The target was the archaeal cell division protein SepF.

Target sequence: MFGFFSRKKEEENEKENKEKETEEFQRENKEIIALSVSSKEDLKEALDEFKKGIPTLIGLQGFKKNGLGTTKSLVEELLSFTKKRRGNILGVGKDYLLLTPEHYTLRVQEF

Starting antibody Fv, with its heavy chain (HC) and light chain (LC) each numbered sequentially: VH: EVQLQESGPSLVKPSQTLSLTCSVTGDSVTDDSWSWIRKFPGNKLEYMGYIDVEGHTYYHPSLKSRISITRDTSKNQYYLQLNSVTTEDTATYYCASSSKLVWGAGTTVTVSS VL: DIVLTQSPATLSVTPGDSVSLSCRASQSIYKALHWYQQKSHESPRLLIKYATFRASGIPSRFSGSGSGTDFTLSINSVETEDFGMYFCQQDFNKTETFGGGTKLEIK

A model of the two together, with the target as the first chain:
Amino acid sequence: MFGFFSRKKEEENEKENKEKETEEFQRENKEIIALSVSSKEDLKEALDEFKKGIPTLIGLQGFKKNGLGTTKSLVEELLSFTKKRRGNILGVGKDYLLLTPEHYTLRVQEF
Amino acid sequence: EVQLQESGPSLVKPSQTLSLTCSVTGDSVTDDSWSWIRKFPGNKLEYMGYIDVEGHTYYHPSLKSRISITRDTSKNQYYLQLNSVTTEDTATYYCASSSKLVWGAGTTVTVSS
Amino acid sequence: DIVLTQSPATLSVTPGDSVSLSCRASQSIYKALHWYQQKSHESPRLLIKYATFRASGIPSRFSGSGSGTDFTLSINSVETEDFGMYFCQQDFNKTETFGGGTKLEIK
Repeated sequence: MFGFFSRKKEEENEKENKEKETEEFQRENKEIIALSVSSKEDLKEALDEFKKGIPTLIGLQGFKKNGLGTTKSLVEELLSFTKKRRGNILGVGKDYLLLTPEHYTLRVQEF
Repeated sequence: EVQLQESGPSLVKPSQTLSLTCSVTGDSVTDDSWSWIRKFPGNKLEYMGYIDVEGHTYYHPSLKSRISITRDTSKNQYYLQLNSVTTEDTATYYCASSSKLVWGAGTTVTVSS
Repeated sequence: DIVLTQSPATLSVTPGDSVSLSCRASQSIYKALHWYQQKSHESPRLLIKYATFRASGIPSRFSGSGSGTDFTLSINSVETEDFGMYFCQQDFNKTETFGGGTKLEIK
């Protein structure tokens, strides 16, 4: 009696584990980078990551605090840069911009 | 200031390939994403596809078996090819800059026997 | 595809009137909505990019508003040169789409 129930449960657990392992093994790790932009060098780093095809979240508080320009002028520059590469830009709250590369689709629900 | 001008035949027979050229001035064809858009009789606009700064292309799914967009950096031009045309491809064809949102004046192509 | 619905189809006004044109998207496009004017036999002229940014050289009587699904082009004190077709464009998706247009005509 012991061996029968133990074996059946063990077989079910092994099947479930294999399915989980197969699913995990099929997934690739993808990067998303988040950085604060407080200097022109930070902006260049953010744009360089975006050009590599990495979704990039930009924090804007340092940009605003350090007087590097207006938020409007930064957004306008980023819109041109991203659209040349068929990327996208999404404002997240008042302090962040999300830049997505060409091979990502943004779906925006109200928030 | 970027300017775009379309050129090519005004009349194409059914089953032939439509070939159009967009000449770009005031910008390099490698420095933007460039689009083809057409306006049908009845004023409906259709986005056909683009070629981006790295030479990657996107095509509208309804056209992807028939369409090709290419560029020539030495001539500062990019091109539309549309294979196996029918009378339903009769339209005014526009080229456009994706980042500057500037369009050419358009060229009207009639597909007719 | 994301459908853009413009209304009204035709708007008859007298010079000096102020008007609003509507463009509604079938799903959120955030701010990726552009407004154009097109007169007969001319290239489309960009008026407003990204919902609210007036293009270079566009008179201040043109303004845009909206985000998400509902967008408005406003023309304050229409001038005689403003009559013509107006259409919206979204480029949030790779398959860009266009509104059906609003004809602005003299009353």

Every structure and binding outcome here was a computed prediction, and nothing was measured.

## Trial 1: HC 32 and LC 30

The edits were D to S at HC position 32 and Y to F at LC position 30, and predicted binding was much weaker than for the starting parent sequence. HC D32 had grazed target K84, whereas serine made no steady contact. LC Y30 had rested on target L90 and G91 and hydrogen-bonded to the G91 backbone. Phenylalanine also reached target I89 and L97, but had no hydroxyl for that bond. Either edit could have caused the drop, and neither was kept.

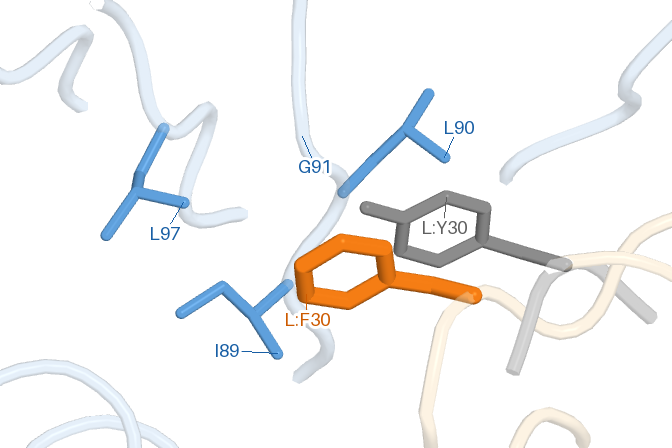
Y to F at LC position 30, with the old side chain gray, the new one orange, and target I89, L90, G91 and L97 blue. Only one of the repeated predictions is pictured each time, with dashes for its possible hydrogen bonds; the description keeps to bonds found in a majority of the models.

## Trial 2: HC 99 and LC 50

S to V at HC position 99, together with Y to V at LC position 50, left predicted binding about the same. HC V99 kept the serine's contacts with target S80 and K84 and added K83. LC V50 only brushed target L79, which the larger tyrosine had leaned against. A small gain may have offset a small loss, and the parent sequence stayed as it was.

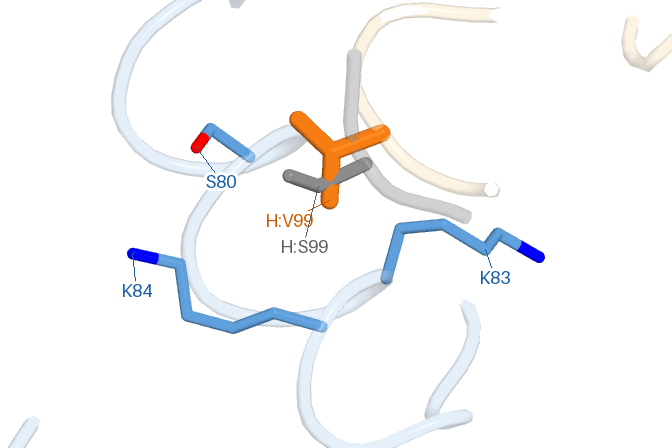
S to V at HC position 99, beside target S80, K83 and K84.

## Trial 3: LC 54

With R to L at LC position 54, predicted binding was essentially unchanged. Neither side chain at this CDR-L2 position made steady contact with the target, which probably explains why removing the charge mattered so little. The edit was not retained.

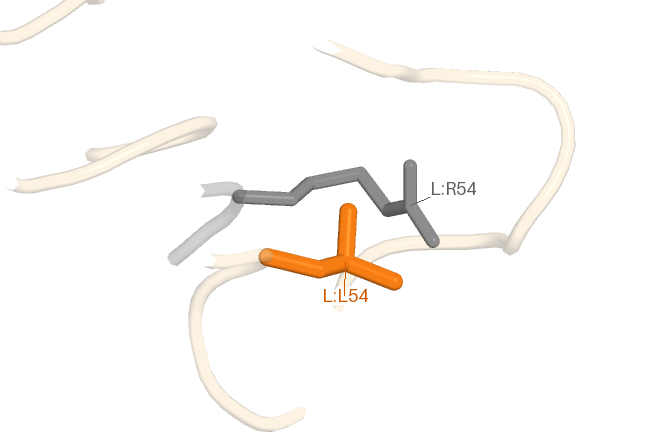
R to L at LC position 54, with no target residue near enough to draw.

## Trial 4: HC 53 and LC 94

This trial paired V to I at HC position 53 with K to R at LC position 94, and predicted binding stayed level. HC I53 lay against target K84 and R85, as valine had, and gained a backbone-to-backbone hydrogen bond with K84. LC R94 preserved the salt bridge to target E102, but lost the lysine's packing and its hydrogen bond to the E102 backbone. These conservative edits may have balanced each other, and both were set aside.

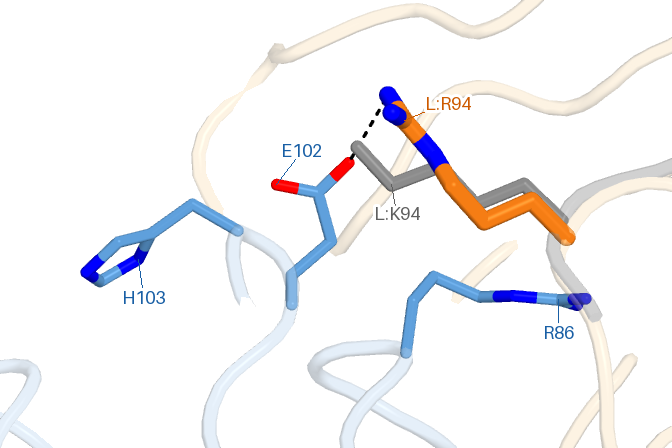
K to R at LC position 94, near target R86, E102 and H103.

## Trial 5: LC 30 and LC 92

Y to F at LC position 30 and F to E at LC position 92 made predicted binding far weaker. LC F30 touched target V108 in place of L90 and G91, and the hydrogen bond to G91 was gone. LC F92 had covered target N88, L106 and V108 and bonded to N88 through its backbone, while glutamate merely skimmed N88. A charged group probably suited this largely hydrophobic patch poorly, although the effects of the edits could not be separated. Both were dropped.

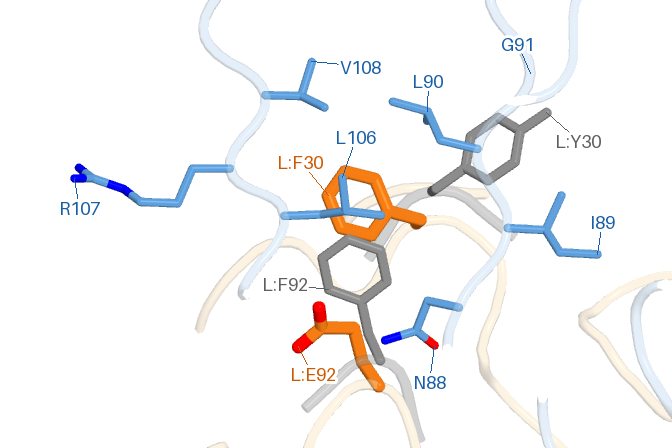
Y to F at LC position 30 and F to E at LC position 92, with target residues including N88, L90, G91, L106 and V108.

## Trial 6: HC 32

On its own, D to S at HC position 32 gave weaker predicted binding. Both residues at this CDR-H1 position made only marginal contact with target K84, and the other change, HC K100 no longer sitting near that like charge, should if anything have helped. The contacts therefore did not explain the result. The aspartate may have offered longer-range attraction to the target's basic stretch from K83 to R86, and it stayed in the parent sequence.

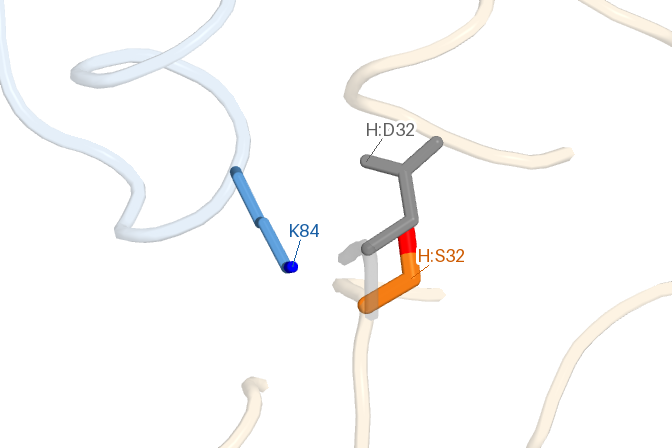
D to S at HC position 32, next to target K84.

## Trial 7: HC 33 and LC 91

After S to D at HC position 33 and D to W at LC position 91, predicted binding was much weaker. In the parent sequence, HC S33 sat against target K84 and R86, and the backbone of LC D91 hydrogen-bonded to target K83. The variant could not be placed reliably on the target, so its contacts were unknown. Larger side chains may have crowded these positions, and neither edit was kept.

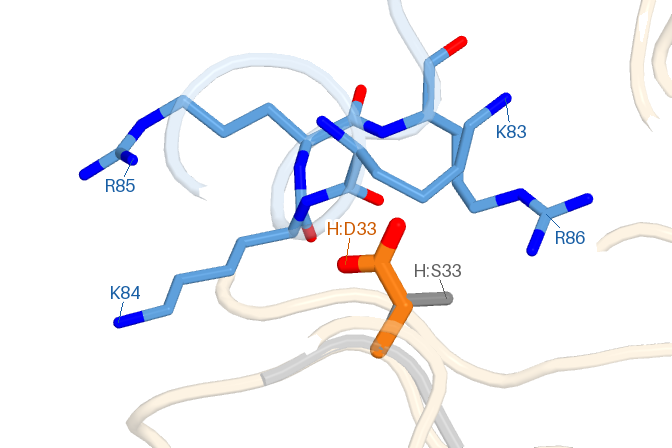
S to D at HC position 33, with the variant overlaid on the parent's pose near target K83, K84, R85 and R86.

## Trial 8: LC 92

The edit F to I at LC position 92 made predicted binding stronger. Isoleucine kept this CDR-L3 position's backbone hydrogen bond to target N88 and its contact with L106, but gave up the ring's packing against N88 and V108. With contacts only lost, the reason for the gain was unclear, though a smaller hydrophobic side chain may have fitted more comfortably beside L106. LC I92 became part of the parent sequence.

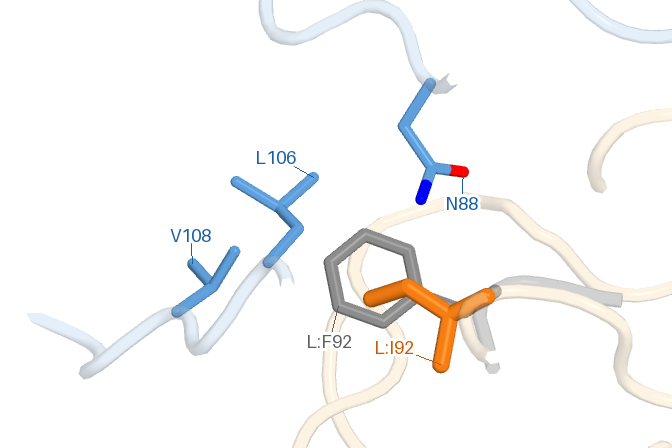
F to I at LC position 92, with target N88, L106 and V108.

## Trial 9: HC 99

S to E at HC position 99 weakened predicted binding sharply. The CDR-H3 serine had nestled against S80, K83 and K84 on a target helix, and the variant yielded no trustworthy arrangement of the complex. Although glutamate might seem a natural partner for those lysines, there may have been too little room for a long, charged side chain. Serine was retained.

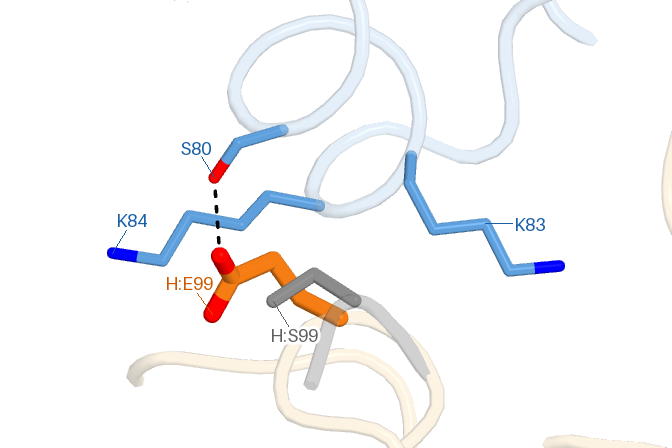
S to E at HC position 99, alongside target S80, K83 and K84.

## Trial 10: HC 50

Changing Y to N at HC position 50 made no real difference to predicted binding. Like tyrosine, asparagine lay against target R86, and it added a hydrogen bond to it. R86 also gained a salt bridge with HC D52, but lost its hydrogen bond with HC S98 and its salt bridge with LC E96. The arginine seemed to have traded partners for no net benefit, and the edit was not carried forward.

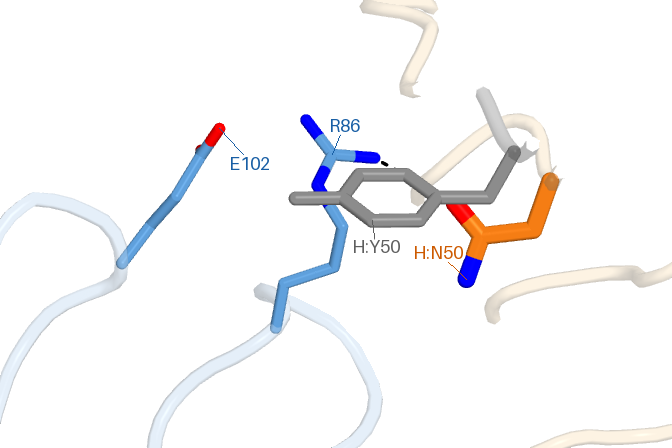
Y to N at HC position 50, near target R86 and E102.

## Trial 11: HC 50 again

With Y to R at HC position 50, predicted binding was weaker. The new arginine still contacted target R86 and formed a salt bridge with target E102, but it placed a positive charge beside R86, where tyrosine had been neutral. That repulsion plausibly outweighed the salt bridge, and the parent sequence kept its tyrosine.

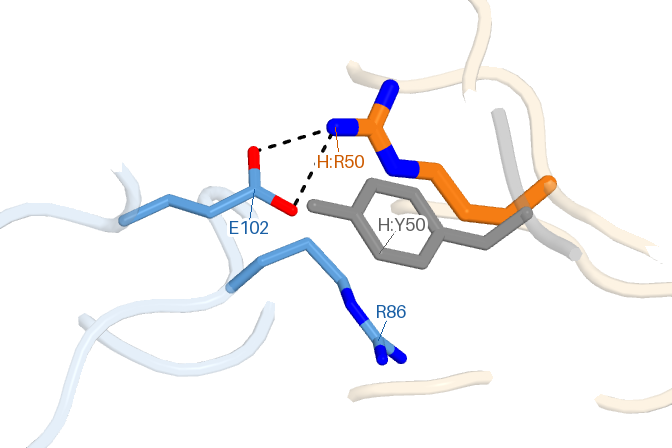
Y to R at HC position 50, near target R86 and E102.

## Trial 12: LC 30

Y to F at LC position 30, now made alone, weakened predicted binding. The ring stayed against target L90 and also touched I89, but the hydrogen bond to the target G91 backbone disappeared. Since these side chains differ only by a hydroxyl, that bond was probably worth more than the added hydrophobic contact. Its loss may also have contributed in trials 1 and 5. The edit was discarded.

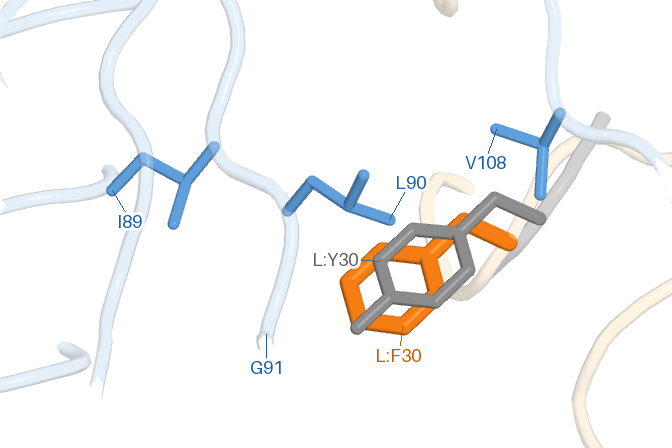
Y to F at LC position 30, with target I89, L90, G91 and V108.

## Trial 13: HC 53 and LC 32

This trial combined V to I at HC position 53 with A to N at LC position 32, and predicted binding was stronger. HC I53 again kept the contacts with target K84 and R85 and added a backbone-to-backbone hydrogen bond with K84. LC A32 had made no lasting contact, whereas the longer, polar asparagine hydrogen-bonded to target N88. The level result in trial 4 hinted that the asparagine mattered, but neither edit was tested alone. Both entered the parent sequence.

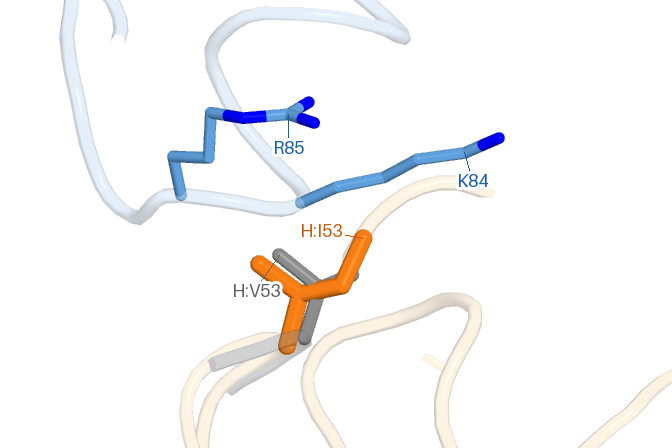
V to I at HC position 53, beside target K84 and R85.

## Trial 14: HC 50 and LC 50

Y to S at HC position 50 and Y to R at LC position 50 led to weaker predicted binding. HC Y50 had lain against target R86 and, in this parent sequence, hydrogen-bonded to target E102. Serine offered only a hydrogen bond to R86, which exchanged contacts with HC S33 and S98 for ones with HC D52 and Y58. LC R50 still touched target L79, but brought positive charge toward a lysine-rich helix. Either change could have been costly, and neither was adopted.

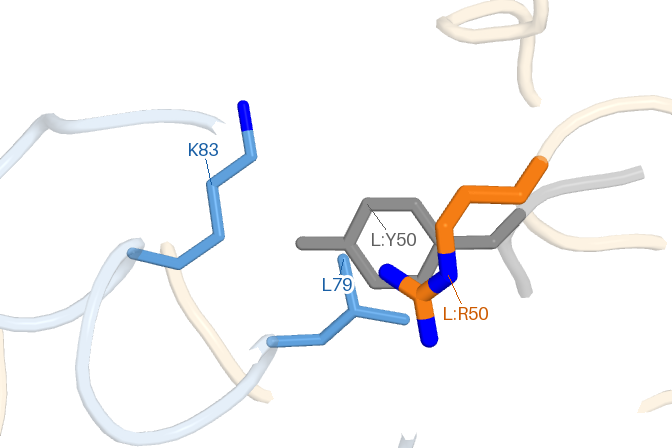
Y to R at LC position 50, with target L79 and K83.

## Trial 15: LC 50 and LC 91

The edits were Y to T at LC position 50 and D to G at LC position 91, and predicted binding became far weaker. LC T50 maintained the contact with target L79. LC G91 kept the backbone hydrogen bond to target K83, but lost the salt bridge that aspartate made in this parent sequence. The hydrogen bonds from HC I53 to target K84 and from LC Y30 to target G91 also vanished. Lost charge pairing and a more flexible loop were plausible causes, though the threonine could have contributed. Both edits were rejected.

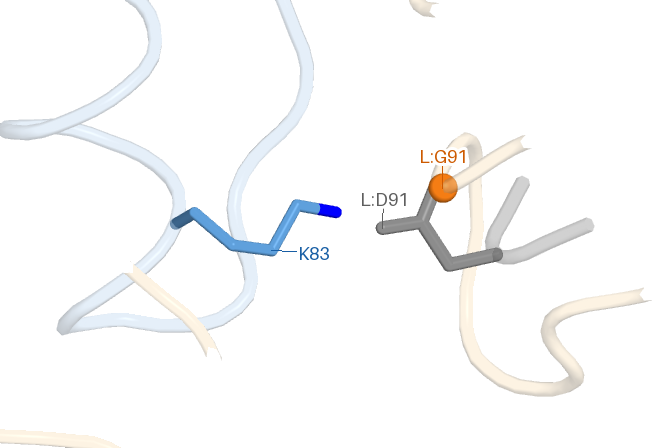
D to G at LC position 91, next to target K83.

## Trial 16: HC 52

D to N at HC position 52 strengthened predicted binding. The CDR-H2 aspartate had only glancing contact with target K84 and R86, whereas asparagine hydrogen-bonded to target E102. E102 also gained a hydrogen bond from HC H56 and packing from HC Y50, although it lost its salt bridge with LC K94. Replacing an acid with a neutral hydrogen-bond donor probably let this loop settle closer to the glutamate. The edit was kept.

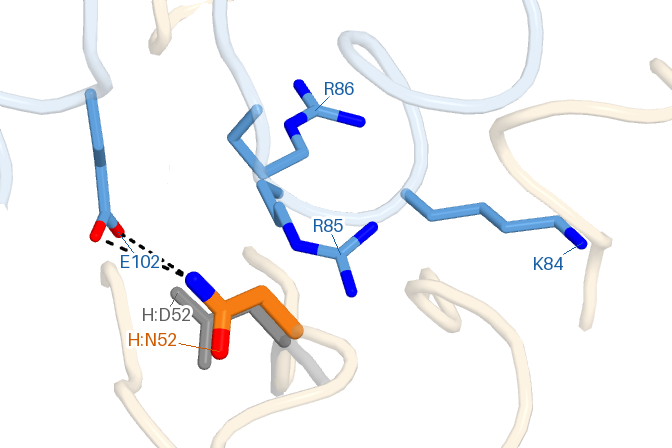
D to N at HC position 52, with target K84, R85, R86 and E102.

## The resulting design

The best design carried F to I at LC position 92, V to I at HC position 53, A to N at LC position 32 and D to N at HC position 52. Its predicted binding was far stronger than that of the start, and its interface was modelled with confidence.

Final sequence: VH: EVQLQESGPSLVKPSQTLSLTCSVTGDSVTDDSWSWIRKFPGNKLEYMGYINIEGHTYYHPSLKSRISITRDTSKNQYYLQLNSVTTEDTATYYCASSSKLVWGAGTTVTVSS VL: DIVLTQSPATLSVTPGDSVSLSCRASQSIYKNLHWYQQKSHESPRLLIKYATFRASGIPSRFSGSGSGTDFTLSINSVETEDFGMYFCQQDINKTETFGGGTKLEIK

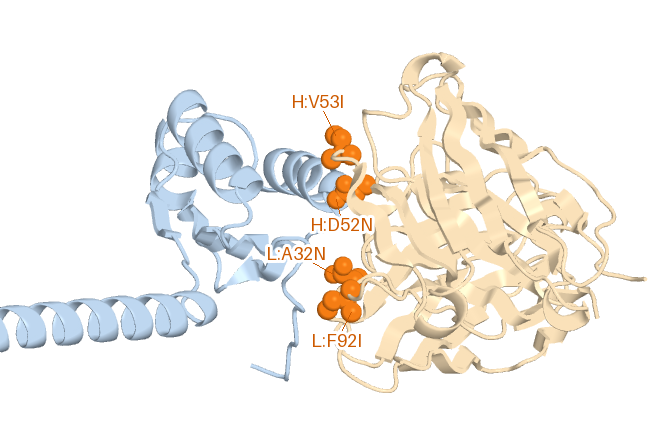
The whole final complex, with the target pale blue, the binder pale orange, and side chains that differ from the start shown as orange spheres.

## What the predictions favored

Along the target's basic stretch from K83 to R86, the predictions favored well-placed acids and compact neighbors. LC D91 paired with target K83 and LC E96 with target R86, while HC S33, S98 and S99 fitted close in and HC I53 lay against target K84 and R85. Aspartate was preferred to serine at HC position 32 despite little direct contact. Near target E102, the favored partners were neutral hydrogen-bonding side chains such as HC Y50 and N52.

Across the target's strand from N88 to G91 and the nearby loop, the predictions favored tyrosine at LC position 30, with its hydroxyl bonded to the target backbone, and isoleucine at LC position 92 against target L106. LC N32, bonded to target N88, was favored in combination with HC I53.

The single edits to avoid were removing the LC Y30 hydroxyl or the HC D32 charge, placing arginine at HC position 50 beside target R86, and putting glutamate at HC position 99. Glutamate at LC position 92, aspartate at HC position 33 and replacements for LC D91 also looked risky, though each was seen only alongside another edit.